Mutational analysis of a nanobody against a Thermotogota HMA domain-containing protein

The starting design was a 119-residue nanobody (VHH), modelled against the strands and neighbouring loops of an HMA domain-containing protein from a Thermotogota bacterium. All structures and binding outcomes described here were computed, not measured.

Target sequence, possibly one domain of the full protein: MMNRLHILQFSQQLEESQAREIESLLEKLEGVIQAGVDADAGTLEVEYDDAVVSKFQIADFLKSHGYSVRV

Starting nanobody: QVQLVESGGGLVQAGGSLRLSCAASGSIPSKNIMGWYRQAPGKQRELVAAINTGGDALYADSVKGRFTISRDNAKNTVYLQMNSLKPGDTAVYYCNLAQFVNRRLQLYWGQGTQVTVSS

In silico complex, binder last:
């Protein structure tokens, strides 16, 4: 079990409501410990248990909800 | 609280190099992300590069292959080596530290250092 803190960059501009939605979605994803979105910079800081979920799976999850990110 | 001290900006001709440094002091958990953002006049602040305490880095597409981010965890210091500078790199560069404290994301910013690239 290894907790990681990573930053991801969204490929689109975000509204504050989208940032709060993304945080809410990620809080429910197994393995994600906490997440914070800076809508102005379009960045996500996420802490996760890399034995349960990978940063690539987090990116795919976001893509399935309409949010493209670079890892 | 966290304080960030930046250095290394300046004026340089296109094709030149600069190295930015930023030292963080204060209450810093072992897991954090440090990085550099930039803001040119009339534009939104954008991520340039960031690196976690494990050494994993993320770069903006516009700087890949030209800029290198690194960090010294013992000193809580982040570095940005900027090579092959272009006039489009002209901006104020801000050091950033991101960490979670009490389940909330805390962002700290430096004062900014001007980088000007002349043609």
């Amino acid at each position: 079990m290894m907790n990681r803190l990573h930053i991801l960059q969204f490929s689109q501009q975000l509204e504050e409501s989208q940032a709060r939605e993304i945080e809410s979605l990620l809080e429910k994803l197994e393995g994600v410990i906490q997440a914070g979105v800076d809508a102005d910079a379009g960045t996500l800081e996420v802490e996760y248990d890399d034995a349960v979920v990978s940063k690539f799976q987090i990116a795919d999850f976001l893509k399935s909800h309409g949010y493209s990110v670079r890892v | 609280q966290v304080q960030l001290v930046e250095s290394g900006g300046g004026l340089v001709q296109a094709g030149g190099s600069l190295r930015l440094s930023c030292a963080a002091s204060g209450s810093i958990p072992s897991k954090n992300i440090m990085g550099w953002y930039r803001q040119a006049p009339g534009k939104q602040r954008e991520l340039v590069a960031a690196i976690n305490t494990g050494g994993d880095a993320l770069y903006a597409d516009s700087v890949k292959g030209r800029f290198t981010i690194s960090r010294d965890n013992a000193k809580n210091t982040v570095y940005l080596q900027m090579n092959s500078l272009k006039p489009g790199d002209t901006a104020v560069y801000y050091c950033n530290l991101a960490q979670f404290v009490n389940r909330r994301l805390q962002l700290y910013w430096g004062q900014g250092t001007q980088v000007t690239v002349s043609s």

Residues are numbered sequentially along each chain, not by an antibody scheme. In the binder's CDR1, K31 lay against target N3, and binder I33 against target L5, H6, I7 and E45. In CDR2, N52 hydrogen-bonded to the backbone of target L5, L58 met target I7, L8, R70 and V71, and the Y59 backbone and D61 side chain engaged target R70. In CDR3, F100 covered target L5, Q34, A35, G36, E45 and E47, while R103 hydrogen-bonded to the backbone of target I33. Binder L105 rested on target G36 and E45, and binder L107 on target D38. Framework residues Y37, Q44 and L47 also reached the target. Each candidate was made from, and compared with, the best design so far, termed the baseline.

1. The predicted effect of F to W at position 100, in CDR3, was strongly negative. Phenylalanine had lain across target L5, Q34, A35, G36, E45 and E47, whereas the tryptophan variant could not be placed reliably on the target. The larger ring may have fitted this patch poorly, although there were no dependable new contacts to inspect. The starting design remained the baseline.

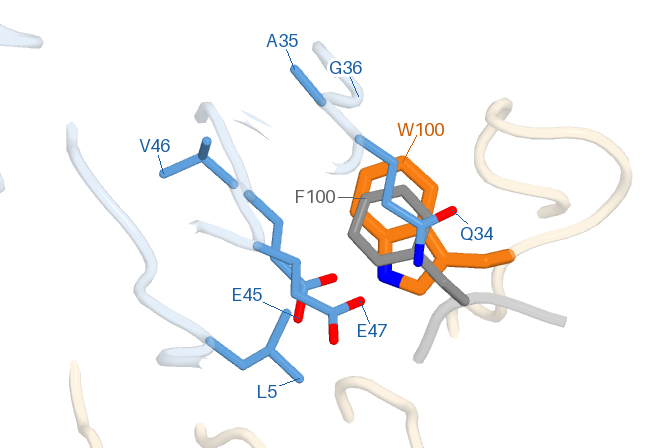
F to W at position 100, with the old side chain in gray, the new one in orange, and target residues including L5, Q34, G36, E45 and E47 in blue. The close-ups each come from a single predicted structure, whose polar contacts are dashed; the text counts only contacts that most of the models share.

2. K to L at position 31, in CDR1, was computed against the baseline, and the outcome was positive for binding. Lysine had contacted target N3; leucine kept that contact and added target E47, while binder L47 lost contact with target Q9. The lysine had formed no salt bridge, so a nonpolar side chain may have settled against this surface without the cost of partly burying a charge. This candidate became the baseline.

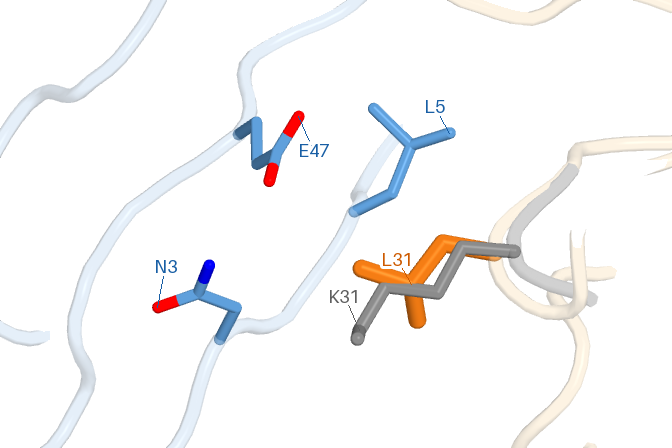
K to L at position 31, with target N3, L5 and E47.

3. With L to K at position 31 and R to L at position 103, predicted binding worsened greatly. The restored lysine hydrogen-bonded to the backbone of target N3 but no longer met target E47. In CDR3, leucine lay against target Q34 and could not supply arginine's hydrogen bond to the backbone of target I33. Elsewhere, binder D56 gained a salt bridge with target R4, while binder L58 and F100 lost target R70 and E47, respectively. Reversing the previous gain probably explained part of the decline, and the missing arginine bond may have added to it. Neither mutation was kept.

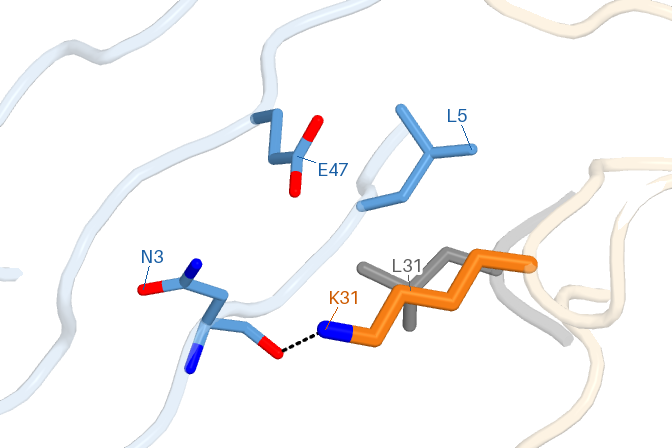
L to K at position 31, with target N3, L5 and E47.

4. For the candidate with N to V at position 32 and L to K at position 58, binding was expected to be weaker than the baseline's. Binder position 32 only grazed target L5 with either residue. In CDR2, L58 had spanned target I7, L8, Q9 and R70 in the baseline, whereas lysine retained only I7. Reduced coverage and a positive charge near target R70 were plausible causes, but the two mutations were not separated. Both were discarded.

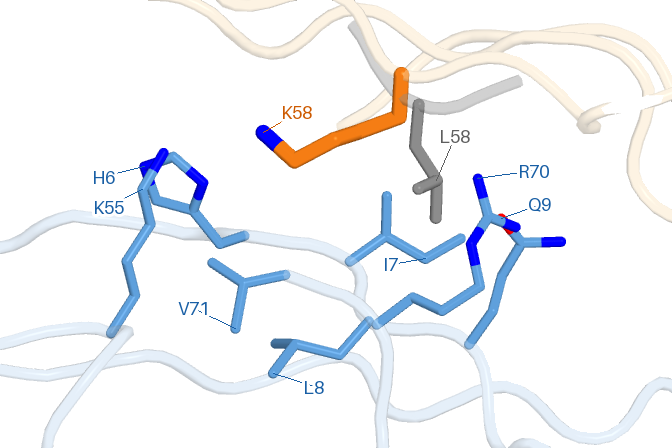
L to K at position 58, with target residues including I7, L8, Q9, R70 and V71.

5. The modelled consequence of R to E at position 103 was weakened binding. The hydrogen bond to the backbone of target I33 disappeared, and glutamate made only marginal contact with target Q34. Binder L47 also lost target T43. Arginine can donate a hydrogen bond to a backbone carbonyl, which neither a glutamate nor a leucine side chain can do, suggesting that this position benefited from a long donor. Arginine was retained.

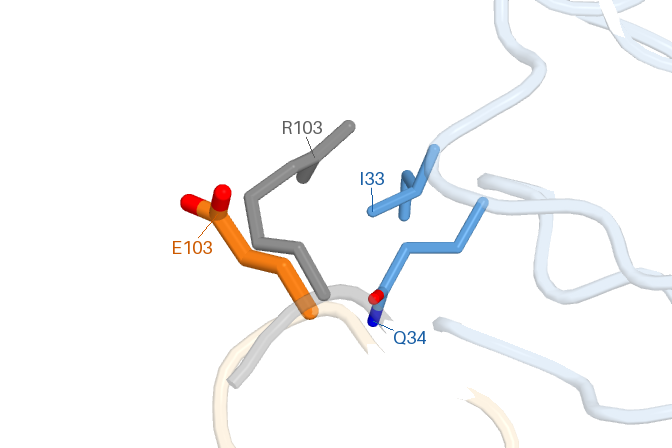
R to E at position 103, with target I33 and Q34.

6. The combined effect of L to V at position 58 and L to R at position 105 on predicted binding was strongly negative. The shorter valine kept target I7 and Q9 but lost L8 and R70. In CDR3, arginine stayed against target G36 and formed a salt bridge with target E45. Elsewhere, the hydrogen bonds from binder Q44 to target Q13 and from the binder Y59 backbone to target R70 were lost, as was the contact of binder L31 with target E47. The new salt bridge apparently did not offset these losses, which could not be assigned to either mutation alone. The baseline was unchanged.

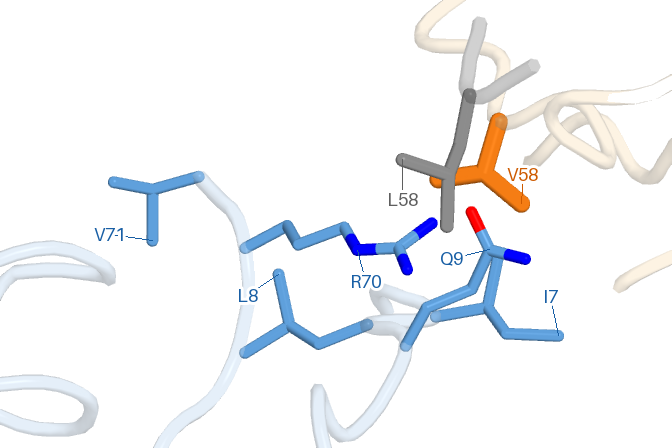
L to V at position 58, with target I7, L8, Q9, R70 and V71.

7. L to K at position 31 with Y to L at position 59 was computed against the baseline, and the outcome was negative for binding. Lysine again contacted target N3 without E47. In CDR2, L59 scarcely reached target R70, and the backbone hydrogen bond made by Y59 was absent. Binder L58 also lost target R70. Because that bond came from the main chain, tyrosine may have helped to position the segment, although the return to lysine could by itself have explained the decline. Neither mutation was carried forward.

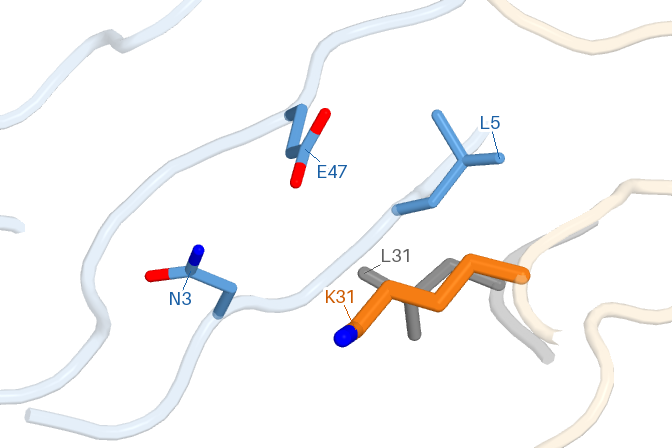
L to K at position 31, shown beside target N3, L5 and E47.

8. With D to S at position 56, in CDR2, predicted binding held. Aspartate had rested against target H6 and hydrogen-bonded to it, whereas the smaller serine only brushed target H6 and K55. The interaction therefore seemed to contribute little, perhaps because water can satisfy such polar groups about equally well. The baseline kept aspartate.

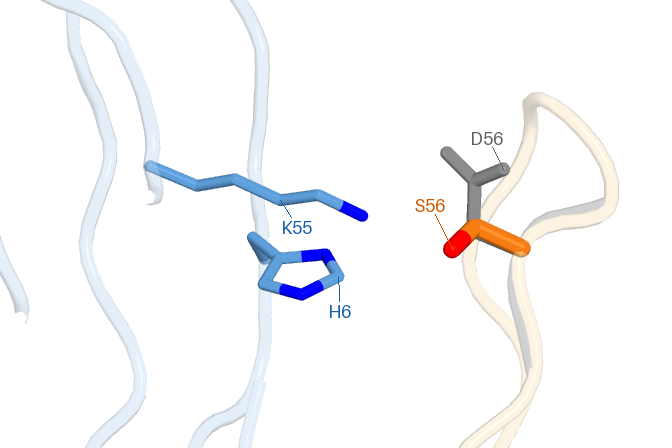
D to S at position 56, with target H6 and K55.

9. For the candidate with L to A at position 105, binding was expected to be much weaker than the baseline's. Leucine had covered target G36 and E45, which alanine hardly reached. Binder L31 and L58 also lost target N3 and R70, respectively, and gains elsewhere, including a backbone hydrogen bond from binder Q99 to target E45, did not compensate. Glycine leaves room on a strand's surface, and alanine was probably too small to fill it. Leucine was retained.

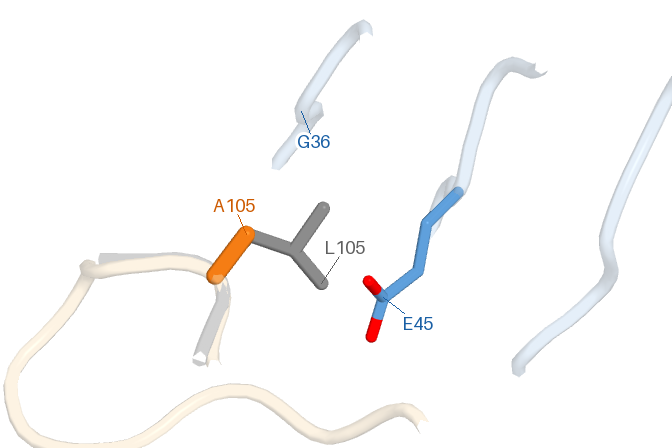
L to A at position 105, with target G36 and E45.

10. The predicted consequence of F to M at position 100 was greatly weakened binding. In the baseline, phenylalanine contacted target L5, Q34, A35, E45 and E47; with methionine, no trustworthy arrangement of the complex emerged. Together with the tryptophan result, this suggested that hydrophobicity was insufficient and that the size and shape of the phenyl ring mattered. The mutation was discarded.

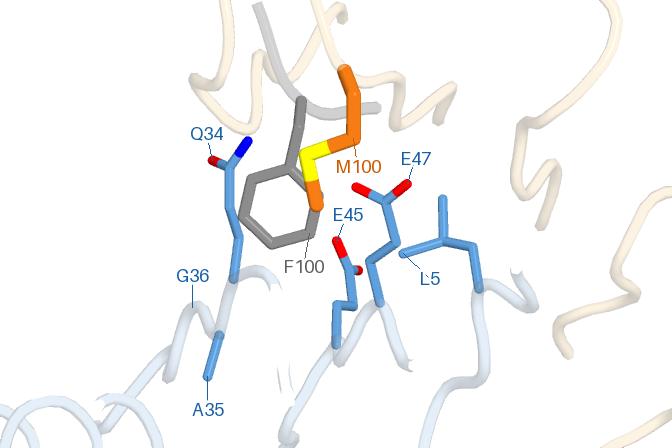
F to M at position 100, with target L5, Q34, A35, G36, E45 and E47.

11. The effect of L to M at position 105 on computed binding was strongly negative. Methionine contacted target G36 and E45 just as leucine had, so the local contacts did not explain the result. Elsewhere, binder R103 lost its hydrogen bond to the backbone of target I33, and binder L58 lost target R70. Branched leucine may have supported the CDR3 conformation better than a flexible, unbranched chain. The baseline was unchanged.

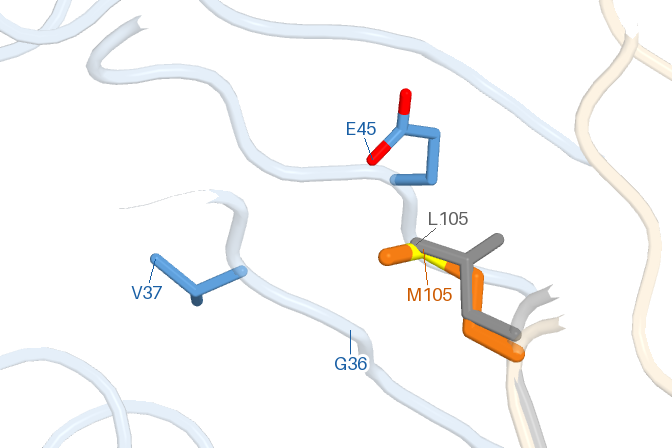
L to M at position 105, with target G36, V37 and E45.

12. L to F at position 58 with L to K at position 107 was computed against the baseline, and the outcome was positive for binding. Phenylalanine kept target I7, Q9 and R70 and exchanged L8 for V71. In CDR3, L107 had only skimmed target D38 and E45, whereas lysine formed salt bridges with both and a hydrogen bond to target T43. Binder D56 gained a salt bridge with target R4, binder D61 settled against target R70, and binder L47 replaced A50 against target I7. A broad ring plausibly suited the first site and a positive charge the acidic second site, but their separate contributions were unknown. Both mutations entered the baseline.

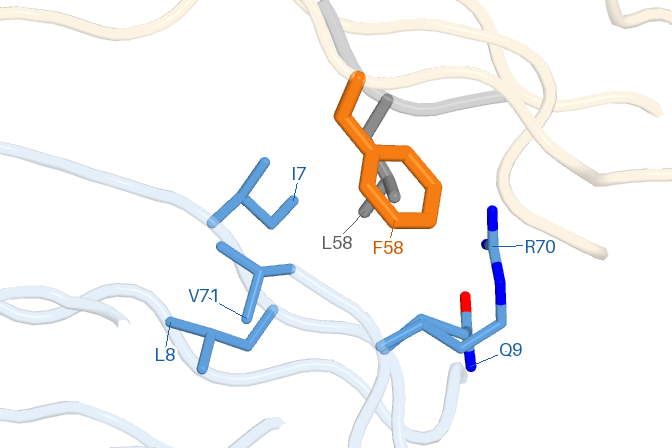
L to F at position 58, with target I7, L8, Q9, R70 and V71.

13. With L to M at position 31, modelled binding held. In the new baseline, leucine lay against target R4, L5 and E47; methionine kept L5 and E47 and met N3 in place of R4. The position thus appeared to accept either nonpolar side chain of about this size. Leucine stayed in the baseline.

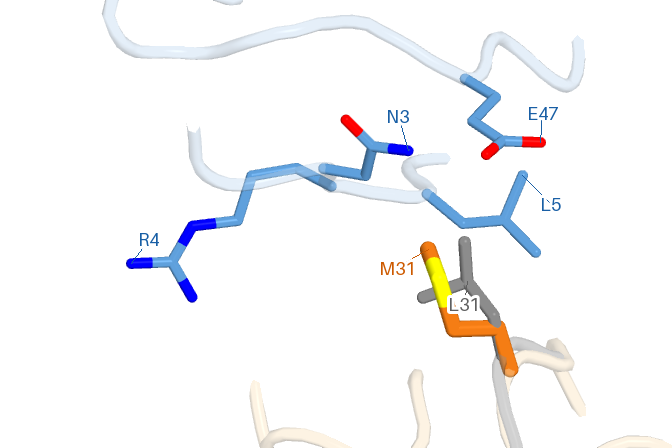
L to M at position 31, with target N3, R4, L5 and E47.

14. For the candidate with R to E at position 104, in CDR3, binding was expected to be on par with the baseline's. Arginine had made no consistent target contact, and glutamate only grazed target Q34, while binder D61 lost its close packing against target R70. The same charge reversal had been unfavourable at binder position 103, probably because that arginine directly engaged the target. The mutation was not adopted.

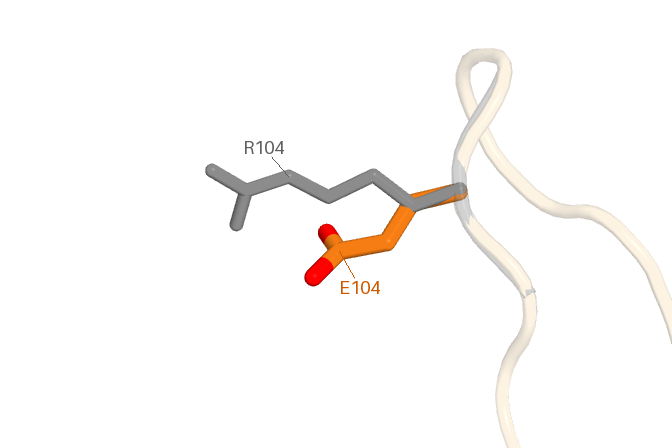
R to E at position 104, with no target residue close enough to be drawn.

15. The computed consequence of F to T at position 100 was greatly weakened binding. Threonine contacted target Q34 and E47 and hydrogen-bonded to the latter, but gave up target L5, A35 and G36. Among other shifts, binder K107 lost its hydrogen bond to target T43, and the binder R103 backbone gained one to target Q34. The new polar interactions seemed a poor substitute for the ring's broad coverage. Phenylalanine was retained.

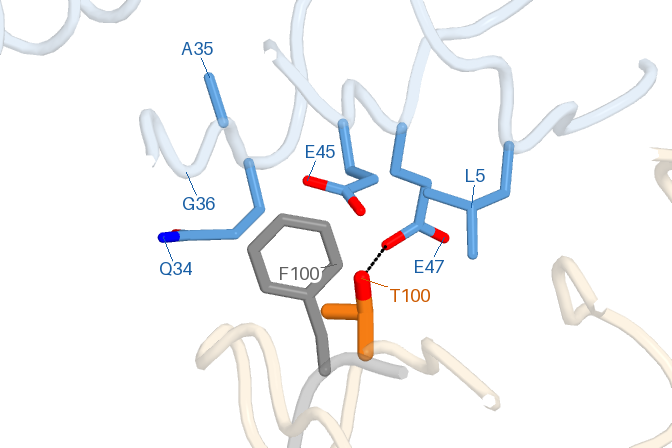
F to T at position 100, with target L5, Q34, A35, G36, E45 and E47.

16. The predicted effect of P to A at position 29, in CDR1, was positive. Neither residue made a persistent target contact, and the only other change was that binder L31 lost target R4, so the contacts did not explain the gain. Removing proline's backbone constraint may have let the loop sit more favourably. The mutation was kept.

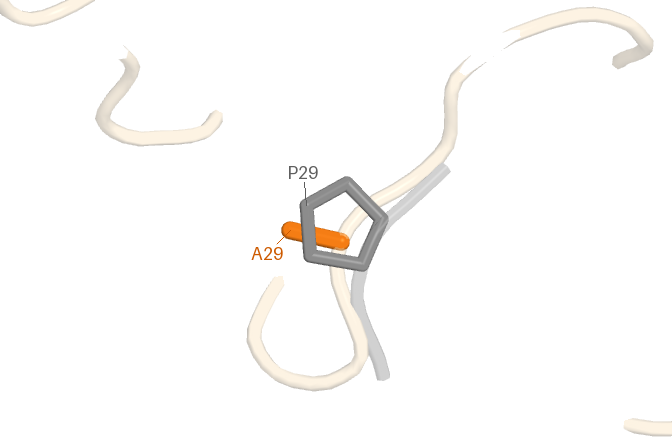
P to A at position 29, with no target residue near enough to be shown.

Candidate 16 was the best design overall. It carried P to A at position 29, K to L at position 31, L to F at position 58 and L to K at position 107. Its predicted binding was far better than that of the starting design, and its interface was modelled with confidence.

Final nanobody: QVQLVESGGGLVQAGGSLRLSCAASGSIASLNIMGWYRQAPGKQRELVAAINTGGDAFYADSVKGRFTISRDNAKNTVYLQMNSLKPGDTAVYYCNLAQFVNRRLQKYWGQGTQVTVSS

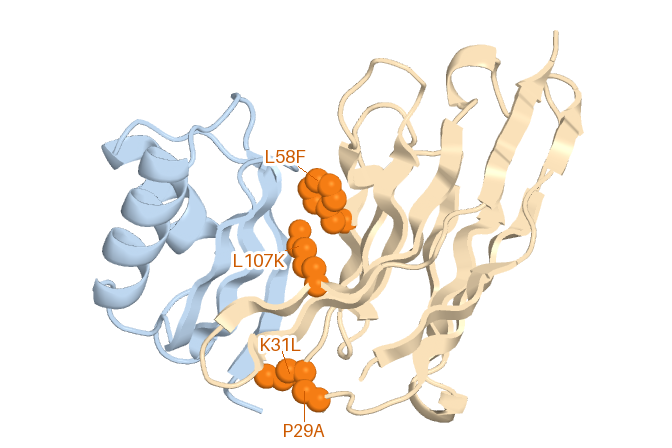
The whole final complex, with the target in pale blue, the binder in pale orange and the side chains that differ from the start as orange spheres.

For this target, the predictions favoured closely fitting nonpolar side chains across the strands, supported by specific polar bonds. In the binder's CDR3, they favoured phenylalanine at position 100 over target L5 and Q34 to G36, leucine at 105 over target G36 and E45, and arginine at 103 bonded to the backbone of target I33. Phenylalanine at binder position 58, against target I7, Q9, R70 and V71, was favoured jointly with lysine at 107, facing target D38 and E45. In CDR1, the preference was for leucine or methionine at 31 and alanine over proline at 29, while binder positions 56 and 104 tolerated the substitutions tried. The predictions argued against tryptophan, methionine or threonine at 100, alanine or methionine at 105, glutamate at 103 and lysine at 31. On the weaker evidence of paired mutations, they also disfavoured changes at 58 and 59 that gave up contact with target R70. An added salt bridge or hydrogen bond was not enough to improve predicted binding when much of the existing fit was lost.